Biochemist: What are the two sequences?

Structural biologist: The target is a DUF930 domain-containing protein from Hyphomicrobiales: MKYASCPFAAGFIYIIATTNVFAINALETQQLEQLDTQTRLEQRCDIEAMERLHKDTKWSPDKVLAYAYSDPKTGHHSIKAEGAAFRAKGKWYHLSYNCIAEDNHITIKSFDYKIGKLIPRKNWEKHYLVP

The starting binder is a nanobody: QVQLQESGGGLVQAGGSLRLSCAASGNISSFDVMGWYRQAPGKEREFVASILLNGRTIYADSVKGRFTISRDNAKNTVYLQMNSLKPEDTAVYYCAVGASGSVILRGSYDYWGQGTQVTVSS

Predicted structure:
């Protein structure tokens, strides 16, 4: 019966779909764990920004820079980056984000962001924005 | 394309020092992070140090205080000064460069060197 394989195919679909796409993988976690705790938080939060922009929007950012226009404000487990920027398709845009992580600085508790305007090319160098 | 050439590896006794260099050539205007990774036999390639275009440095805890990364942007060259070397520092050291200023881990490094062997004898 052609449809007798439907339950088996459904089980294999769950396995084959590889639904275990984590926010970060095991190698990335290992590398983050080798960083001091404050740097780990900074790197993890920038990764989250890239993932959220990729997931939530049409952007495919290949860079996030938390300190382009101002230094982030940091707490023990939080970063507020009001002067951030991201690059997508060779252009830079203003970004702000708020990031709170668990004590391990791997697991994200909350993350929100706001996309700003295109940053004119003439302003890139002074803000560490590579072409 | 970008090509990376490491140099400065070798054999050294524990407690000694080495200085690695990595010169980048090609279309390098897209880099804002340069760094060093290492791979010991039977282990995963692990992070050692990186330096951002603004001069900020990041080190793995295992090398902090012993290794110093620096870059010469005019020469497109990154250096790793390795002091107080230990047998556990024995590895192939890889230079890498990439286009991610604040995201050094998630595919940040687009180009990798061929590696240079560092061997620290007890």

Numbering runs sequentially along each chain, without an antibody scheme. Every structure and binding verdict here comes from computation, not experiment.

Biochemist: Where does the nanobody sit?

Structural biologist: On the target's helical residues between L27 and E51, a strand carrying K63, V64 and L65, and loop residues including Y67, Y128 and V130. The binder's CDR3 lies against the helical surface and the strand, CDR2 reaches target T39, E42 and both tyrosines, and the framework meets target Q34 to D36. The starting sequence is our working design until a change improves on it.

Biochemist: Following I104Q in CDR3, how does the binder compare with the working design?

Structural biologist: It is predicted to bind far worse. I104 rests against target Q43 and hydrogen-bonds to it through the backbone. With glutamine, no reliable pose emerges, so I can only infer that this longer, polar side chain is a poor substitute for a compact, branched one.

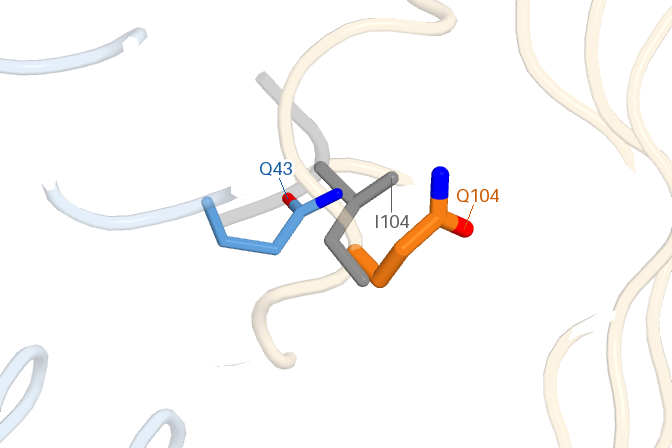
I104Q beside target Q43, with the old side chain gray, the new one orange and target residues blue. Dashes in these pictures mark polar contacts in a single prediction; only those that persist from model to model count as bonds in the text.

Biochemist: Is binding impaired by S100L, also in CDR3?

Structural biologist: Yes, severely, in the prediction. S100 only grazes target D62 and K63, yet the leucine variant has no dependable placement. Light contact need not mean spare room, and bulk here may disturb how the loop meets the strand.

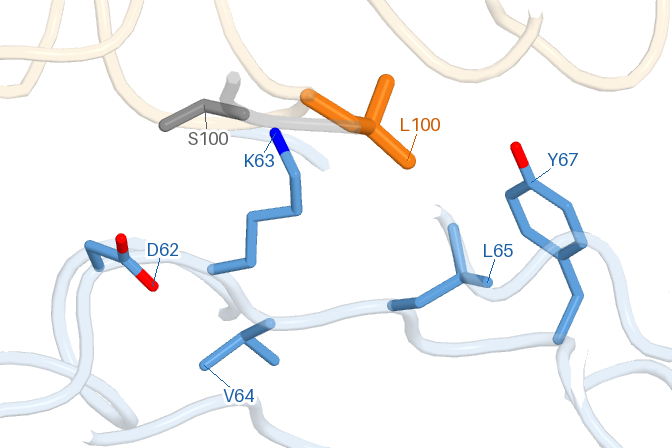
S100L laid onto the earlier design's pose, with target D62 to L65 and Y67.

Biochemist: Explain what S102H, further along that loop, does to binding.

Structural biologist: It weakens predicted binding. S102 hydrogen-bonds to target Q43, D46 and the backbone of V64 and A66, and lies against D46 and L65. Histidine keeps only the packing on D46, apparently giving up the network for little in return.

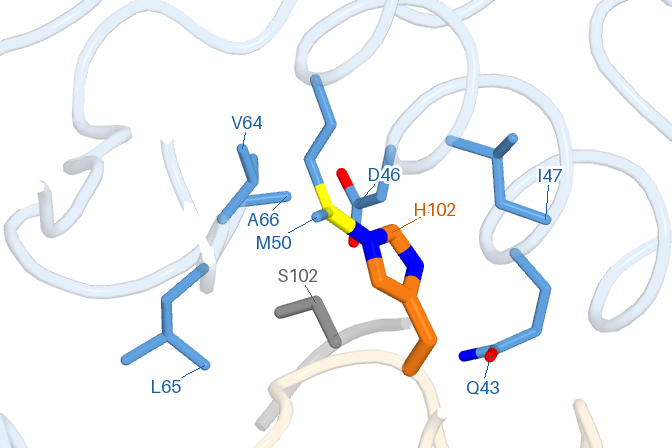
S102H among target Q43, D46, I47, M50 and V64 to A66.

Biochemist: Is the S102I variant a stronger binder than the working design?

Structural biologist: Yes, it is predicted to be stronger. Isoleucine also gives up serine's hydrogen bonds, but it nestles against target D46, I47 and M50. Covering the two hydrophobic side chains probably supplies the compensation histidine lacks. Neighboring contacts shift too: binder A99 gains packing on target K63 and V130, while V103, I104 and L105 each lose a contact. S102I joins the working design.

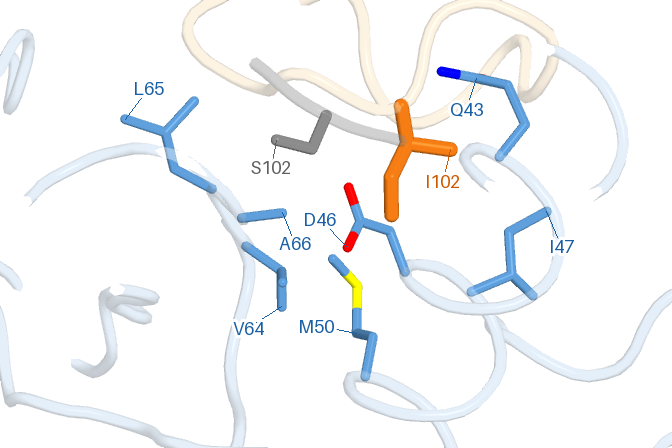
S102I with target Q43, D46, I47, M50 and V64 to A66.

Biochemist: What would you expect from S30I in CDR1?

Structural biologist: Expect roughly unchanged binding. S30 brushes target V130 and P131, and isoleucine merely brushes V130. A hydrophobic side chain seems to gain little at this rim, so serine stays.

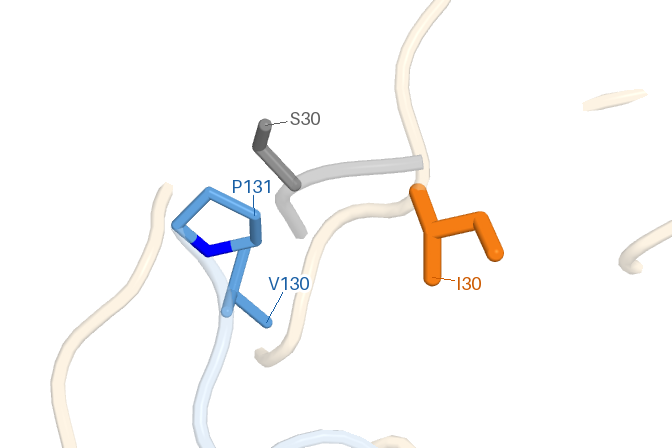
S30I near target V130 and P131.

Biochemist: How does the binder compare after V103S in CDR3?

Structural biologist: Its predicted binding is much worse. Both residues make the same backbone hydrogen bond to target Q43, so the local contacts don't explain it. Farther away, binder L52, L53 and I58 lose their packing on target Y67, Y128 and T39, respectively. Valine may support a loop shape that seats the whole nanobody.

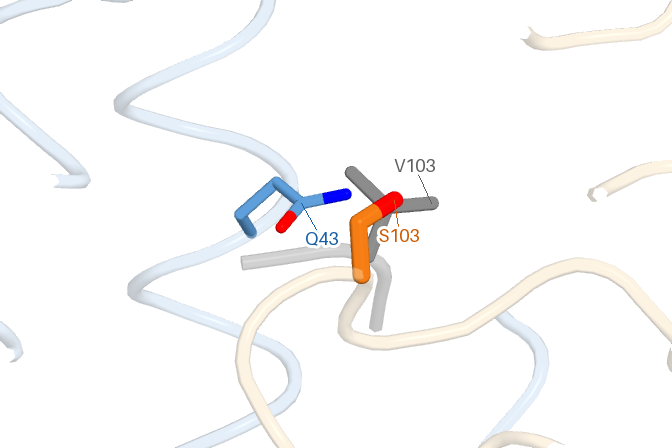
V103S next to target Q43.

Biochemist: Does S100W impair binding?

Structural biologist: Yes, the predicted loss is large. In the current working design, S100 sits against target K63. Tryptophan lies against L65 and Y67 instead, while binder D32 loses its hydrogen bond to Y67 and A99 loses contact with V130. Together with the leucine result, this suggests that position 100 needs to be small.

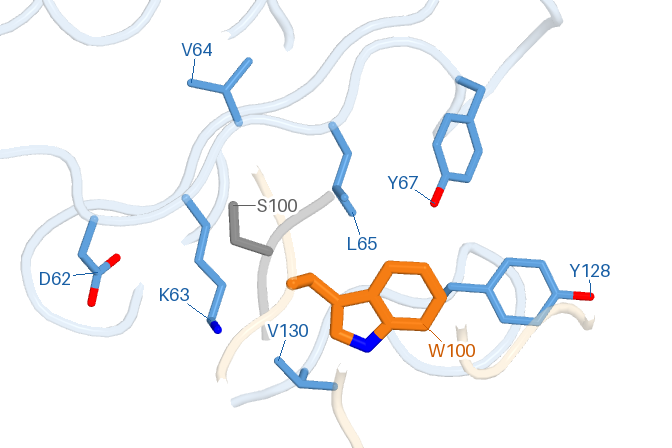
S100W with target D62 to L65, Y67, Y128 and V130.

Biochemist: Explain the effect of I104L.

Structural biologist: It sharply impairs computed binding. I104 now packs against target L32, L35 and I47, with its backbone bonded to Q43. Leucine keeps L32 and L35 and adds Q31, but loses I47 and that hydrogen bond. The two residues are isomers, so the position of the branch seems to matter, beyond hydrophobicity alone.

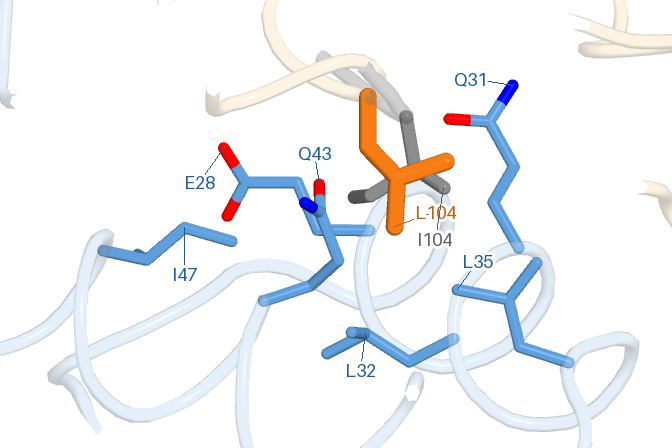
I104L among target E28, Q31, L32, L35, Q43 and I47.

Biochemist: Is the I104S variant stronger than the working design?

Structural biologist: No, it is modelled as weaker. Serine retains target L35 and the backbone bond to Q43 but loses L32 and I47, and several contacts elsewhere rearrange. The drop is smaller than with leucine, perhaps because that bond survives. Of the residues tried, isoleucine appears to fit this hydrophobic patch best.

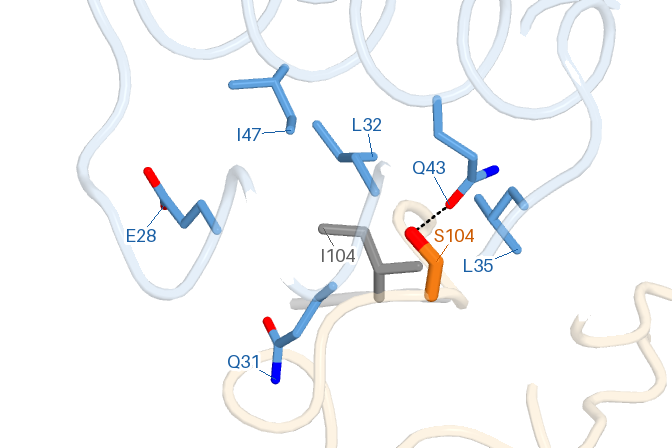
I104S among target E28, Q31, L32, L35, Q43 and I47.

Biochemist: What should I expect from G101L in CDR3?

Structural biologist: Weaker binding, most likely. Leucine preserves glycine's backbone hydrogen bond to target Q43 and adds packing on L65. However, binder I104 loses its own bond to Q43, and D32 loses its bond to target Y67. Making room for a side chain seems to displace the neighbors.

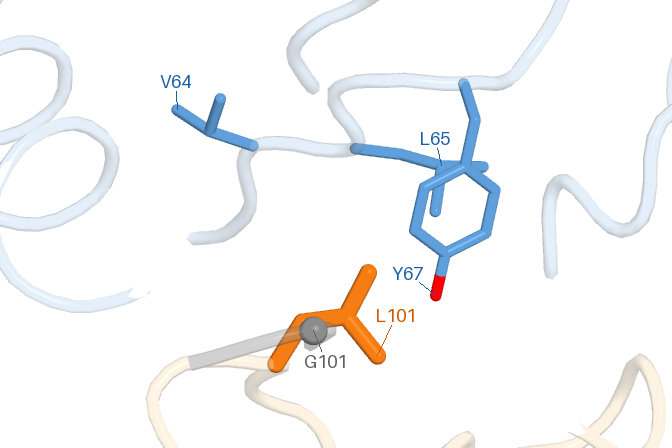
G101L beside target V64, L65 and Y67.

Biochemist: And how does the binder compare following G101F?

Structural biologist: It is predicted to bind far worse. Glycine's backbone reaches target Q43, but with phenylalanine the pose is too uncertain to assign contacts. Both substitutions point to a need for glycine's tiny size or its backbone freedom.

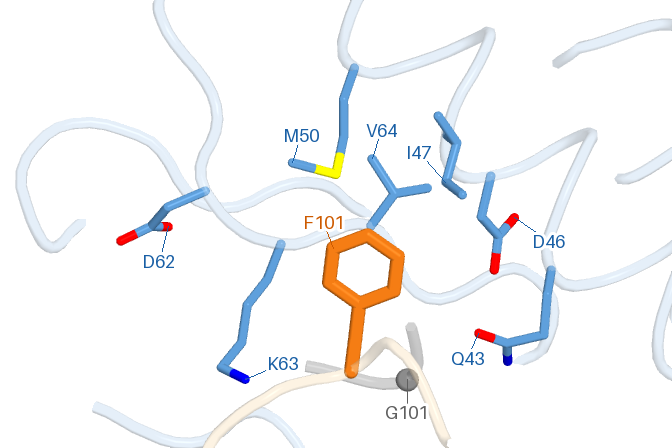
G101F with target Q43, D46, I47, M50 and D62 to V64.

Biochemist: Is binding impaired by R56H in CDR2?

Structural biologist: Yes, according to the prediction. R56 forms a salt bridge with target E42 and a hydrogen bond to T39. Histidine, shorter and mostly uncharged, makes neither and lies against target D36 in a different binding pose. Arginine's reach and charge may help fix the nanobody's orientation.

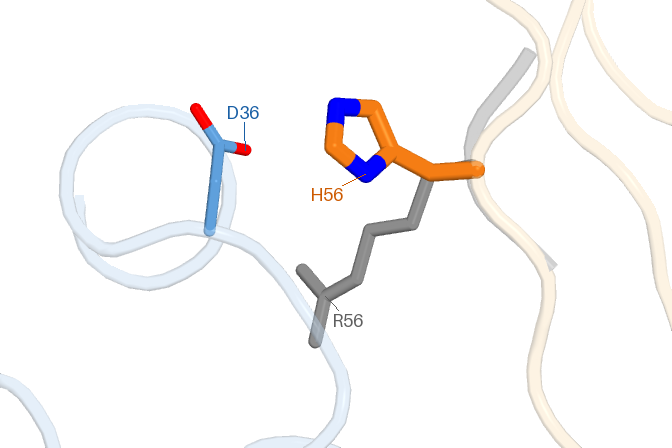
R56H near target D36, with the old binder laid onto the new pose.

Biochemist: Explain what S29A in CDR1 does.

Structural biologist: It leaves predicted binding essentially unchanged. Neither residue makes lasting contact with the target, so removing the hydroxyl has little to disrupt. The working design keeps serine.

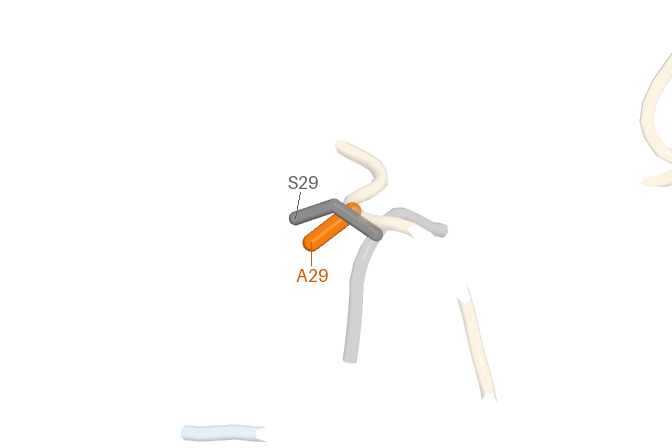
S29A, with no target residue close enough to draw.

Biochemist: Is the G107R variant, changed in CDR3, a stronger binder?

Structural biologist: Yes, stronger in the prediction. G107 has no stable contact with the target, whereas arginine forms salt bridges with target E28 and E51. Its long, positively charged side chain probably pays off by engaging both acids while the existing interface holds. G107R is carried forward alongside S102I.

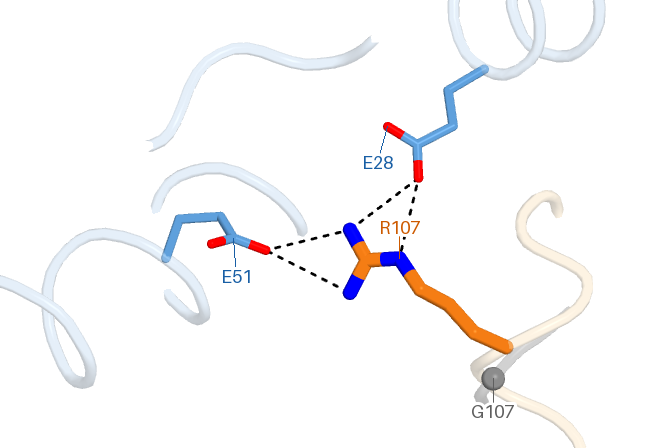
G107R with target E28 and E51.

Biochemist: What would you expect from L52E in CDR2?

Structural biologist: Expect about the same binding. Leucine leans on target Y67, while glutamate hydrogen-bonds to it and forms a salt bridge with target K63. Binder D32 switches from Y67 to a salt bridge with K63, and A99 and S100 lose their packing on that lysine. Gains and losses appear to cancel, and leucine stays.

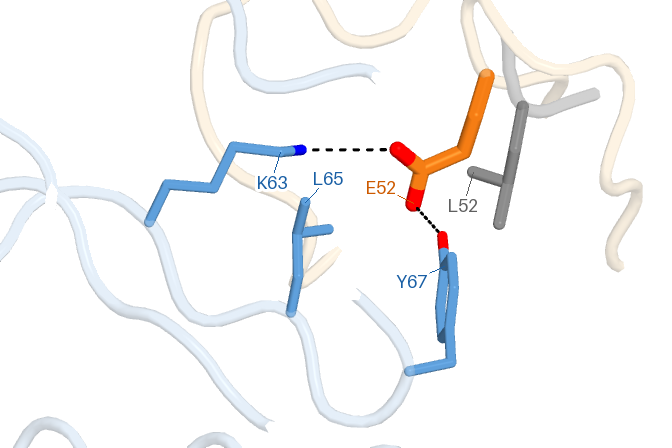
L52E with target K63, L65 and Y67.

Biochemist: Following F31P in CDR1, how does the binder compare?

Structural biologist: It is predicted to bind worse. F31 only skims target V130, proline makes no persistent contact, and binder S100 loses its packing on target K63. So little direct contact hardly explains the drop. Proline's constrained backbone, or the missing aromatic ring, may alter how the loops support each other.

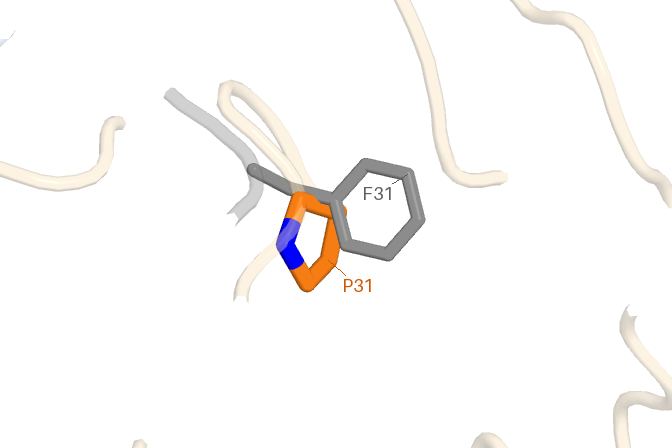
F31P, with no target residue near enough to be shown.

Biochemist: Does N54R in CDR2 impair binding?

Structural biologist: No, predicted binding is preserved. N54 lies against target Y67 and Y128. Arginine keeps both, adding a hydrogen bond to the Y67 backbone and a salt bridge with target D71. These bring no clear gain, perhaps because they barely repay the cost of ordering and desolvating a flexible side chain. Asparagine stays.

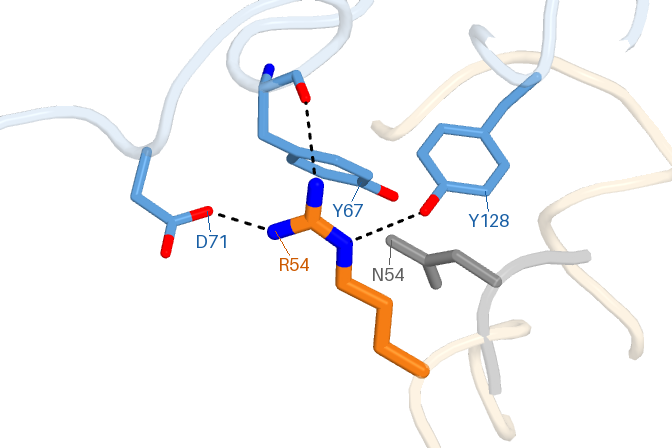
N54R with target Y67, D71 and Y128.

Biochemist: Explain what D32N in CDR1 does to binding.

Structural biologist: It enhances predicted binding. D32 hydrogen-bonds to target Y67, whereas asparagine only lightly touches target L65, Y67, Y128 and V130. The contacts alone don't account for the improvement. Possibly a neutral amide is easier than a charged carboxylate to place beside these largely nonpolar residues. The working design takes D32N.

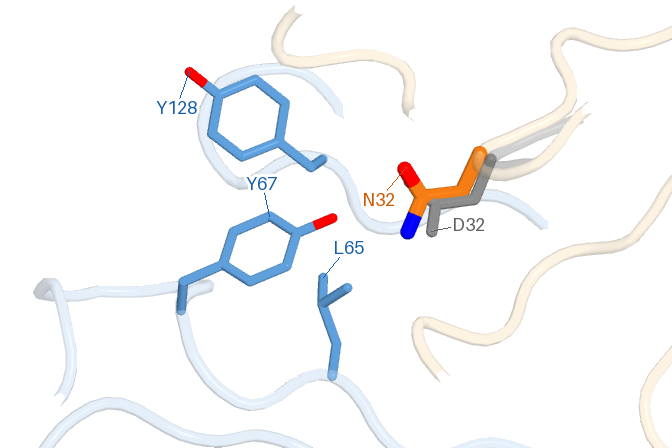
D32N beside target L65, Y67 and Y128.

Biochemist: Which design comes out best overall?

Structural biologist: The one carrying D32N/S102I/G107R, which has a confidently modelled interface and is predicted to bind far better than the starting nanobody: QVQLQESGGGLVQAGGSLRLSCAASGNISSFNVMGWYRQAPGKEREFVASILLNGRTIYADSVKGRFTISRDNAKNTVYLQMNSLKPEDTAVYYCAVGASGIVILRRSYDYWGQGTQVTVSS

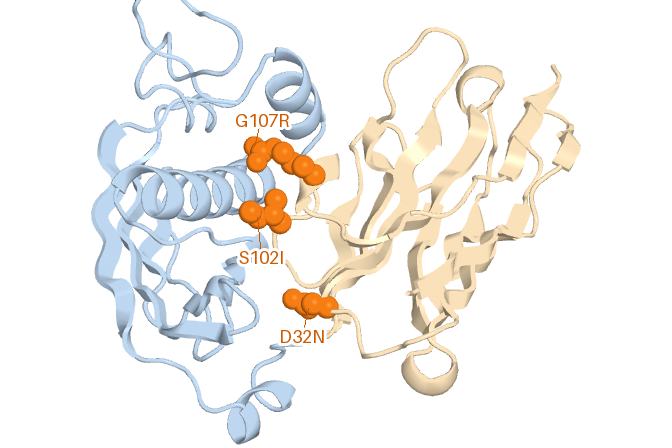
The whole final complex, with the target pale blue, the binder pale orange and side chains that differ from the start as orange spheres.

Biochemist: So what does this target want from a binder?

Structural biologist: The predictions favor a closely fitted CDR3. Binder S100 and G101 stay small where the loop hydrogen-bonds to the backbone of target V64. Isoleucine at 102 covers target D46, I47 and M50, valine at 103 seems to support the loop, and isoleucine at 104 meets target Q31, L32 and L35. The backbones of binder 101, 103 and 104 all bond to target Q43.

Around that core, they favor arginine at binder 56 for target E42, arginine at 107 for target E28 and E51, and neutral asparagine over aspartate at 32. Binder positions 29, 30, 52 and 54 tolerate the changes tried without benefiting, so an extra salt bridge is no guarantee of a gain.

They argue against bulk at 100 or 101, histidine at 56 or 102, serine at 103, proline at 31, and replacing I104, even with something as similar as leucine.